# Antibody Fv mutations at a glutaredoxin interface

Target, glutaredoxin from Methanomicrobiales: MSDSKNIIVYSLEVCPNCEILKSYLQKKEIMYTERSLDDPEALTDLRMNGIFVMEAPVLQIDEEYLTSKEIFAHGEVQNSVEELCKR

Starting antibody Fv: VH: QVQLVESGPEMRKPGESLKISCKTSGYDFKKSLLAWVRQLPGKGLQWMGIILPDTGAARYHPSVQGHVTMSTDSSLTTAYLQWSSLKASDTGIYYCARVESAGGGFLVLGSWGQGTLVTVSS VL: DIQLTQSPDSLAVSLGERATINCKSSQSLFIYSTGKSRLAWYQHKSGQPPKLLFFWASTRESGVSDRFSGSGSGTDFTLTIDNLQAEDVALYYCQHSDRSIINFGQGTKLEIK

The site has two parts: a helix and adjoining loop running from T44 to F52, and a loop and strand from E63 to L66, with L84 and R87 nearby. The heavy chain initially covers R47, M48, G50 and F52. The light chain meets the second part and also reaches M48 and N49.

Binder residues carry the prefix H: (heavy) or L: (light), target residues carry none, and numbering is sequential along each chain. All structures and outcomes here are model predictions, not experimental results. Each mutant is built on and compared with the reference, the best design up to that point.

## Around M48 and E64

With H:L33F and L:S100M introduced, predicted affinity falls sharply. In the reference, H:L33 rests against M48, while L:S100 hydrogen-bonds to the M48 backbone and to N49. The mutant cannot be placed reliably, so its contacts are unknown. Both replacements are larger and may crowd the helix.

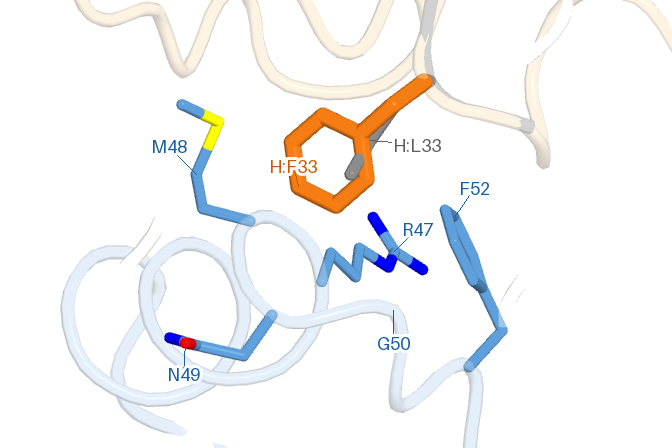
H:L33F laid onto the reference pose near R47, M48 and F52, with the old side chain gray, the new one orange and target residues blue. Dashes in these pictures mark polar contacts in a single prediction; the text follows the consensus of the predictions, so the two can differ.

The combination of H:L52A, H:T55L and L:S33I weakens the modelled interaction. Alanine gives up most of the contact that H:L52 makes with R47 and F52, although H:L55 now reaches L43 and R47. L:I33 keeps the backbone hydrogen bond to E64 but has no hydroxyl for the side-chain bond, and L:S100 loses its bond to the M48 backbone. The added nonpolar contact apparently does not repay these losses.

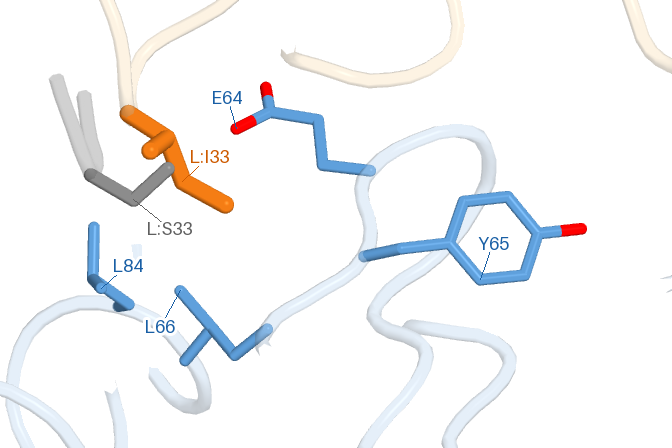
L:S33I beside target residues E64, L66 and L84.

For H:L33W, H:I50L and H:L107F, the prediction is greatly reduced binding. H:L33 and H:I50 both lie against M48 in the reference, and H:L107 sits at the edge of M48, N49 and G50. No dependable complex emerges. Adding aromatic rings around this methionine may leave it too little room.

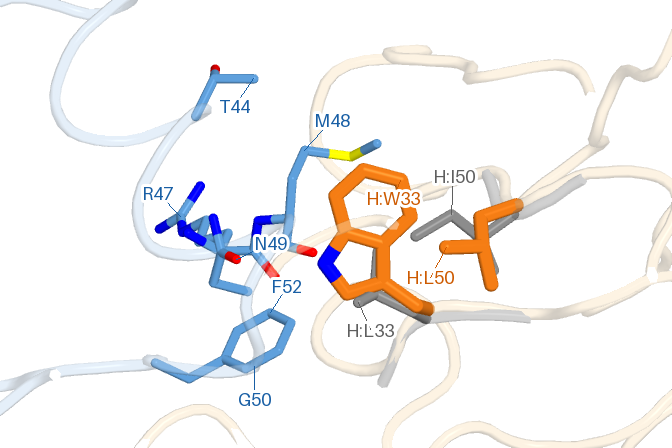
H:L33W and H:I50L laid onto the reference pose around R47, M48 and F52.

Against the target, H:G104A, L:I31L and L:R99N make for an essentially unchanged binder in the model. H:A104, like the glycine, only grazes E63 through Y65. L:L31 retains contact with E64, but both light-chain positions let go of E63, and L:N99 merely brushes N49. Those E63 contacts appear dispensable in this combination.

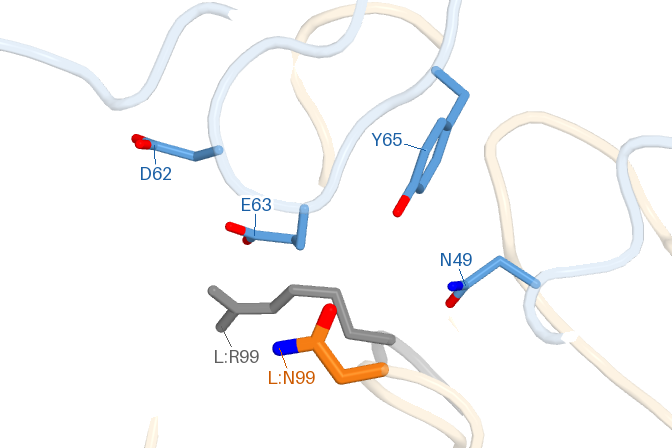
L:R99N with target residues N49, D62, E63 and Y65.

## CDR-H2, CDR-H3 and the light-chain loops

With H:D54E, H:T55N and L:R38N introduced, computed affinity holds roughly steady. The longer acid at H:54 preserves the salt bridge with R47, and the amide of H:N55 hydrogen-bonds to T44, which threonine hardly reaches. Meanwhile, L:N38 withdraws from E63 and H:I50 loses M48. Gains and losses may cancel.

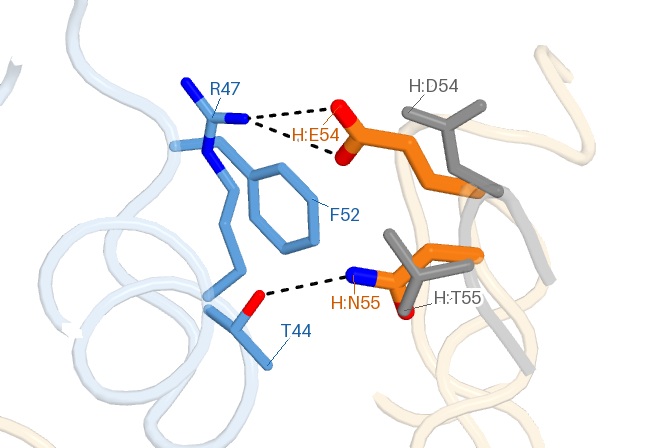
H:D54E and H:T55N with target residues T44, R47 and F52.

Together, H:L107F and L:S100R weaken the predicted interaction. The phenylalanine fits more closely against N49 and G50, but the arginine abandons the serine's hydrogen bonds to M48 and N49 and only skims E63. L:Y32 and L:S33 also lose their backbone bonds to E64. This suggests that the light chain shifts, at a cost that new contacts along the helix do not cover.

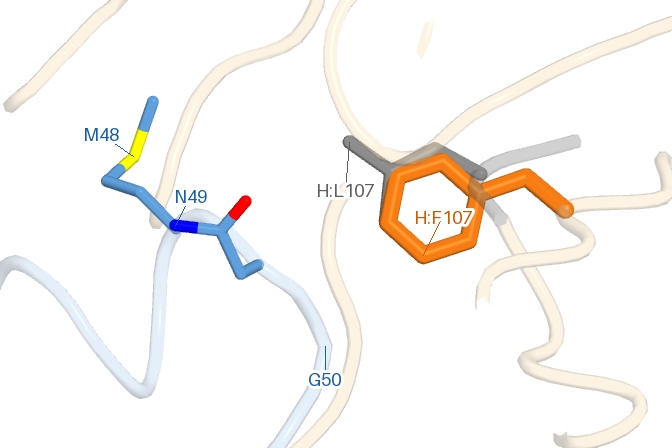
H:L107F beside target residues M48, N49 and G50.

For H:D54E and H:G104S, the prediction is enhanced binding, and this mutant becomes the reference. The R47 salt bridge persists, H:L33 gains contact with R47, and H:L107 settles against N49. Serine brings a hydroxyl near E63 through Y65, though it touches them only lightly here. The mutated residues' own contacts do not explain the gain, which may come from a closer overall fit.

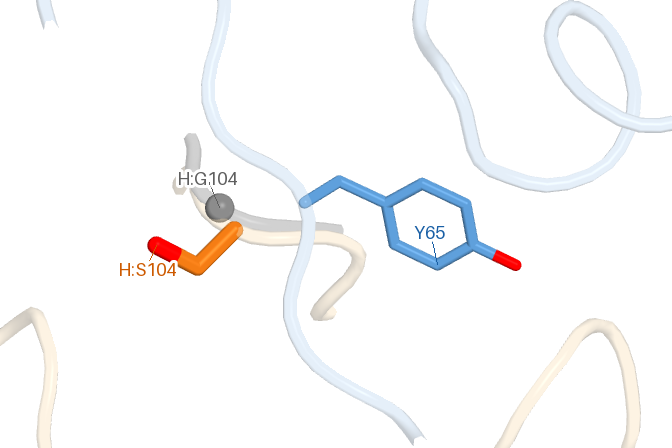
H:G104S beside target residue Y65.

H:K30L and L:D98R make for a binder of about the same predicted strength. H:30 remains on the fringe of F52. L:R98 replaces a negative charge near E63 with a salt bridge, L:R99 forms one as well, and H:S104 bonds to the Y65 backbone. However, L:R38 loses the salt bridge it has with E63 in this reference, and L:I31 loses that residue too. The glutamate seems simply to exchange partners.

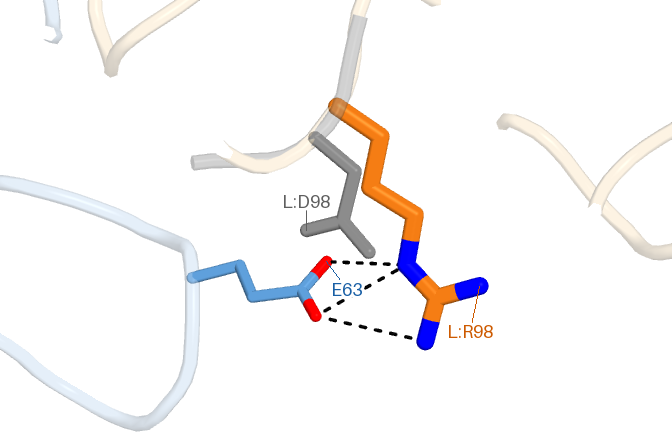
L:D98R beside target residue E63.

With H:K31L, H:S104M and L:S100W introduced, modelled affinity drops steeply. H:L31 gains contact with F52, and H:M104 extends to E70. Tryptophan at L:100 still touches M48 but makes none of the serine's hydrogen bonds to M48 and N49, while H:I50 loses M48 and L:R99 loses E63. Disruption of the polar contacts with the helix is a plausible contributor.

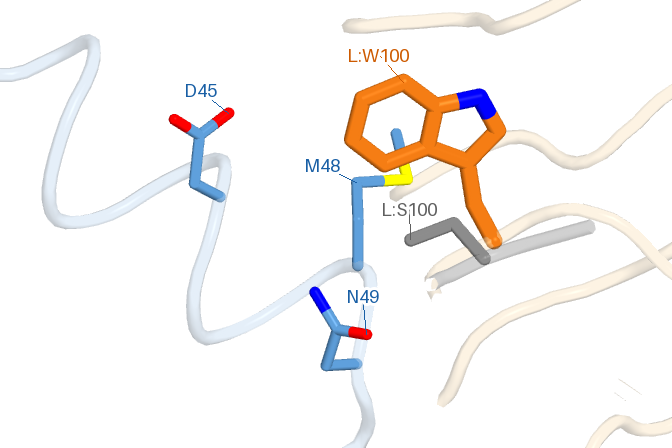
L:S100W with target residues D45, M48 and N49.

The set H:E54Y, H:R59K and H:G105L severely weakens the predicted interaction, and the model finds no convincing arrangement for the complex. Tyrosine removes the charge that pairs with R47. Lysine shortens a side chain near D45 and M48, and leucine adds bulk where glycine lies near N49 and Y65. Any of these could be responsible.

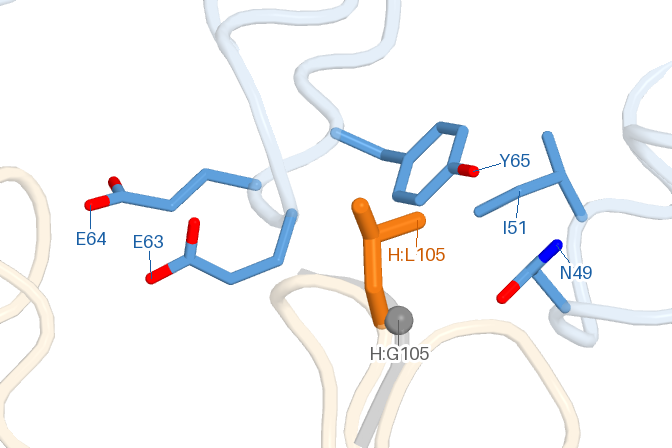
H:G105L laid onto the reference pose near N49, E63, E64 and Y65.

## The Y65 strand and the rim of the site

For H:A58F and L:Y32H, the prediction is much reduced binding. L:H32 keeps the tyrosine's backbone bond to E64 and its contact with R87, and adds a hydrogen bond to R87. H:F58 remains marginal to M48. Elsewhere, H:L33, H:I50 and H:L107 lose contacts with the helix, and H:K31 comes close to the similarly charged R47. The cost may therefore lie in how the heavy chain is seated.

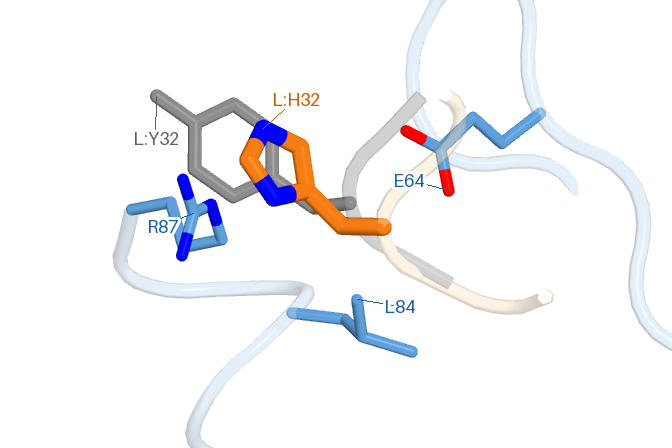
L:Y32H with target residues E64, L84 and R87.

H:R59K, H:S104Y and H:G105Y make for a far worse predicted binder, with no trustworthy placement on the target. The tyrosines replace small CDR-H3 residues next to Y65, where crowding is a reasonable inference. H:R59K also occurs in the earlier H:G105L mutant, so a cost from losing the arginine near D45 and M48 cannot be excluded.

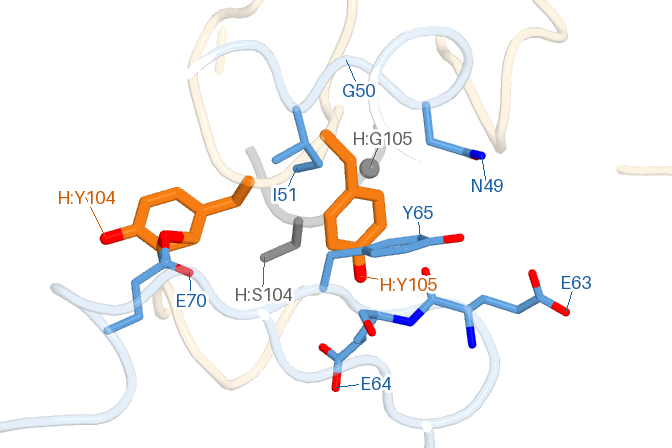
H:G105Y and H:S104Y near target residues N49, E64, Y65 and E70.

With H:K30L, H:T55N and L:I31L introduced, predicted affinity rises, and this mutant becomes the reference. H:N55 hydrogen-bonds to T44, where threonine has no stable contact. H:L30 stays peripheral to F52, and L:L31 covers E63 and E64 as isoleucine does. The new bond is the most visible explanation, but each mutation has already appeared in a neutral mutant, so none can be credited alone.

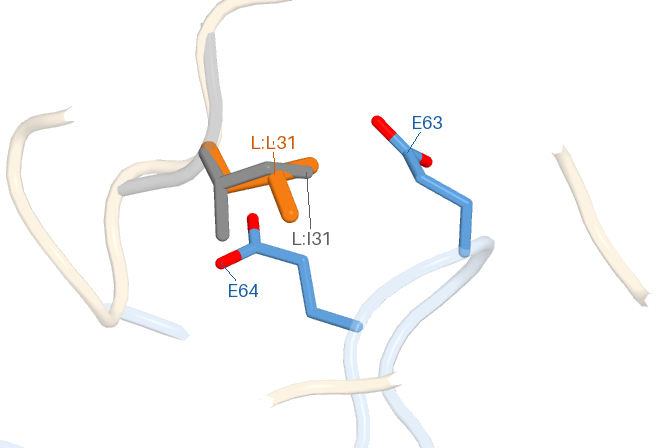
L:I31L beside target residues E63 and E64.

The combination of H:K31E, H:A58T and L:D98R leaves the modelled interaction about where it is. H:31 and H:58 remain at the margins of F52 and M48. L:R98 and L:R99 form salt bridges with E63, and L:S100 regains a bond to the M48 backbone. Against this, H:L33 loses R47, H:L107 loses N49 and L:L31 loses E63, which may offset the improved charge pairing.

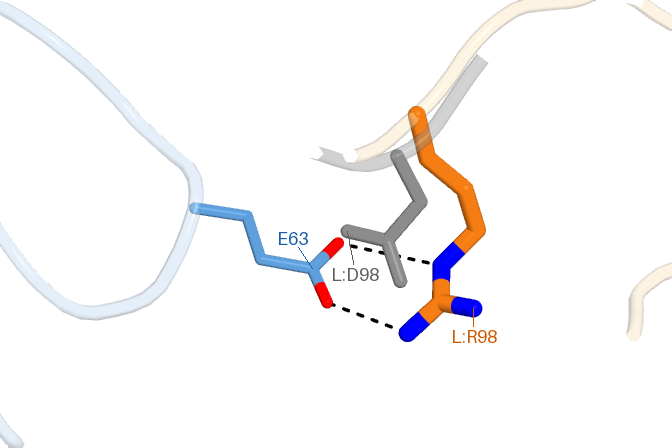
L:D98R with target residue E63.

For H:S104I, L:L31Y and L:Y32V, the prediction is a large loss of binding. In the current reference, H:S104 hydrogen-bonds to the Y65 backbone through both its main chain and its hydroxyl. Isoleucine offers only nonpolar contact there. L:Y31 picks up a bond to the Y65 backbone but leaves E63, and L:V32 trades R87 for L84. L:S33 loses L84 and L:R38 loses E63, suggesting a poorer fit across this half of the site.

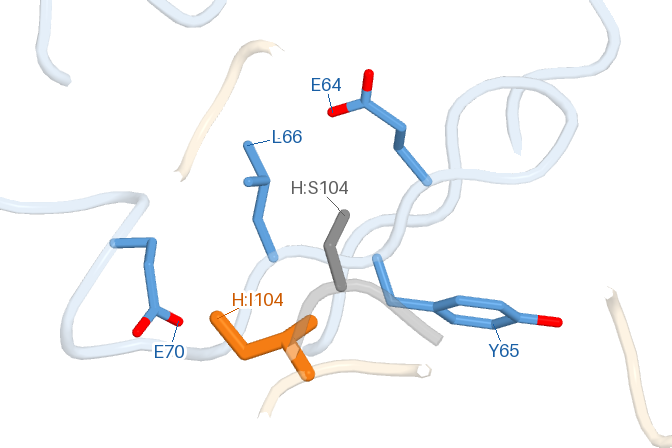
H:S104I with target residues E64, Y65, L66 and E70.

H:L52A, H:S104T and L:Y32L make for a much worse binder in the model. H:L52 now spans T44, R47, M48 and F52, and alanine leaves only a faint contact with M48. H:T104 keeps the main-chain bond to Y65 but loses the side-chain one despite having a hydroxyl. L:L32 touches L84 and R87 without the backbone bond to E64. Both halves of the interface are thus eroded together.

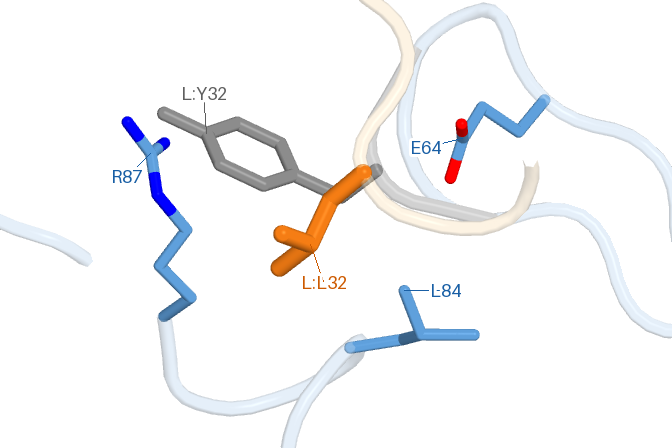
L:Y32L with target residues E64, L84 and R87.

With H:G105H and L:Y32W introduced, computed affinity falls. Histidine lies against Y65 and bonds to its backbone, where glycine makes little contact. Tryptophan preserves the tyrosine's contacts with E64 and R87, and the only loss is between H:L107 and N49. The contacts do not readily explain this result, though replacing glycine may strain CDR-H3.

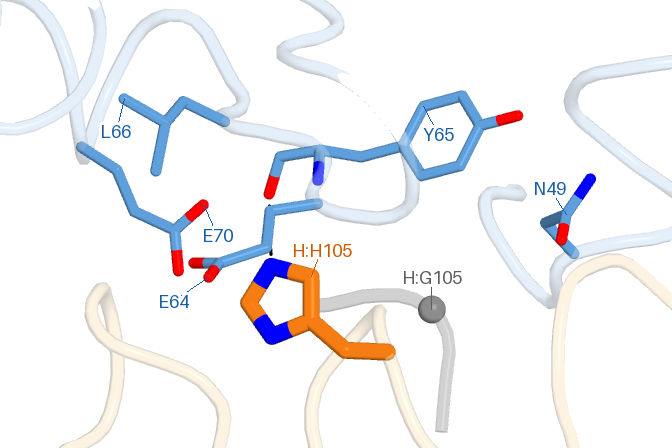
H:G105H with target residues N49, E64 and Y65.

Together, H:K31E and L:D98R leave the predicted interaction essentially unaltered. H:E31 stays at the edge of F52, and L:R98 again forms a salt bridge with E63. As before, H:L33, H:L107 and L:L31 give up contacts with R47, N49 and E63, respectively. The same outcome with and without H:A58T suggests that this threonine matters little.

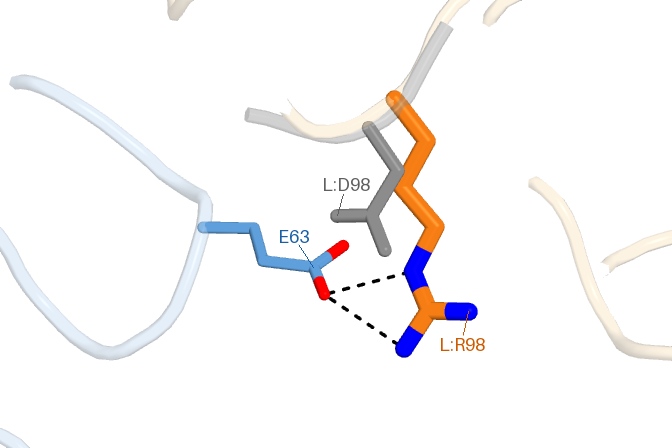
L:D98R next to target residue E63.

## What the target wants from a binder

The best design carries H:K30L, H:D54E, H:T55N, H:G104S and L:I31L, and is predicted to bind far better than the start, with a confidently modelled interface.

Final sequence: VH: QVQLVESGPEMRKPGESLKISCKTSGYDFLKSLLAWVRQLPGKGLQWMGIILPENGAARYHPSVQGHVTMSTDSSLTTAYLQWSSLKASDTGIYYCARVESAGSGFLVLGSWGQGTLVTVSS VL: DIQLTQSPDSLAVSLGERATINCKSSQSLFLYSTGKSRLAWYQHKSGQPPKLLFFWASTRESGVSDRFSGSGSGTDFTLTIDNLQAEDVALYYCQHSDRSIINFGQGTKLEIK

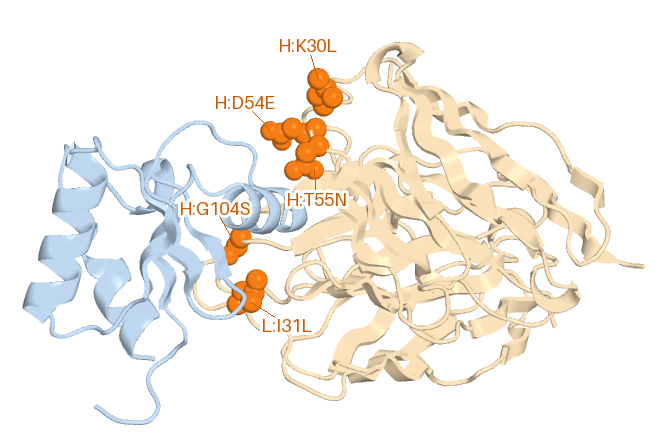
The whole final complex, with the target pale blue, the binder pale orange and side chains that differ from the start as orange spheres.

Because the mutations come in groups, the preferences at single positions are inferences. Along the helix, the predictions favor medium-sized aliphatic residues: H:L33 and H:L52 over R47, M48 and F52, and H:L107 against N49. Polar partners surround them, with an acid at H:54 for R47, asparagine at H:55 for T44, and arginine at H:59, which bridges to D45 in the final model. A small serine at L:100 fits against M48 and N49.

Along the strand, the predictions favor hydrogen bonds from H:S104 to the Y65 backbone and from L:Y32 and L:S33 to E64, with the tyrosine also lying against R87. Leucine at L:31 and the arginines at L:38 and L:99 cover E63. A further arginine at L:98 brings no evident benefit.

The predictions disfavor combinations that put aromatic rings at H:33 or H:107, truncate H:L52, enlarge L:S100, H:S104 or H:G105, or replace L:Y32. A new contact from a larger side chain is generally a poor trade when it displaces the hydrogen bonds or close fit already present.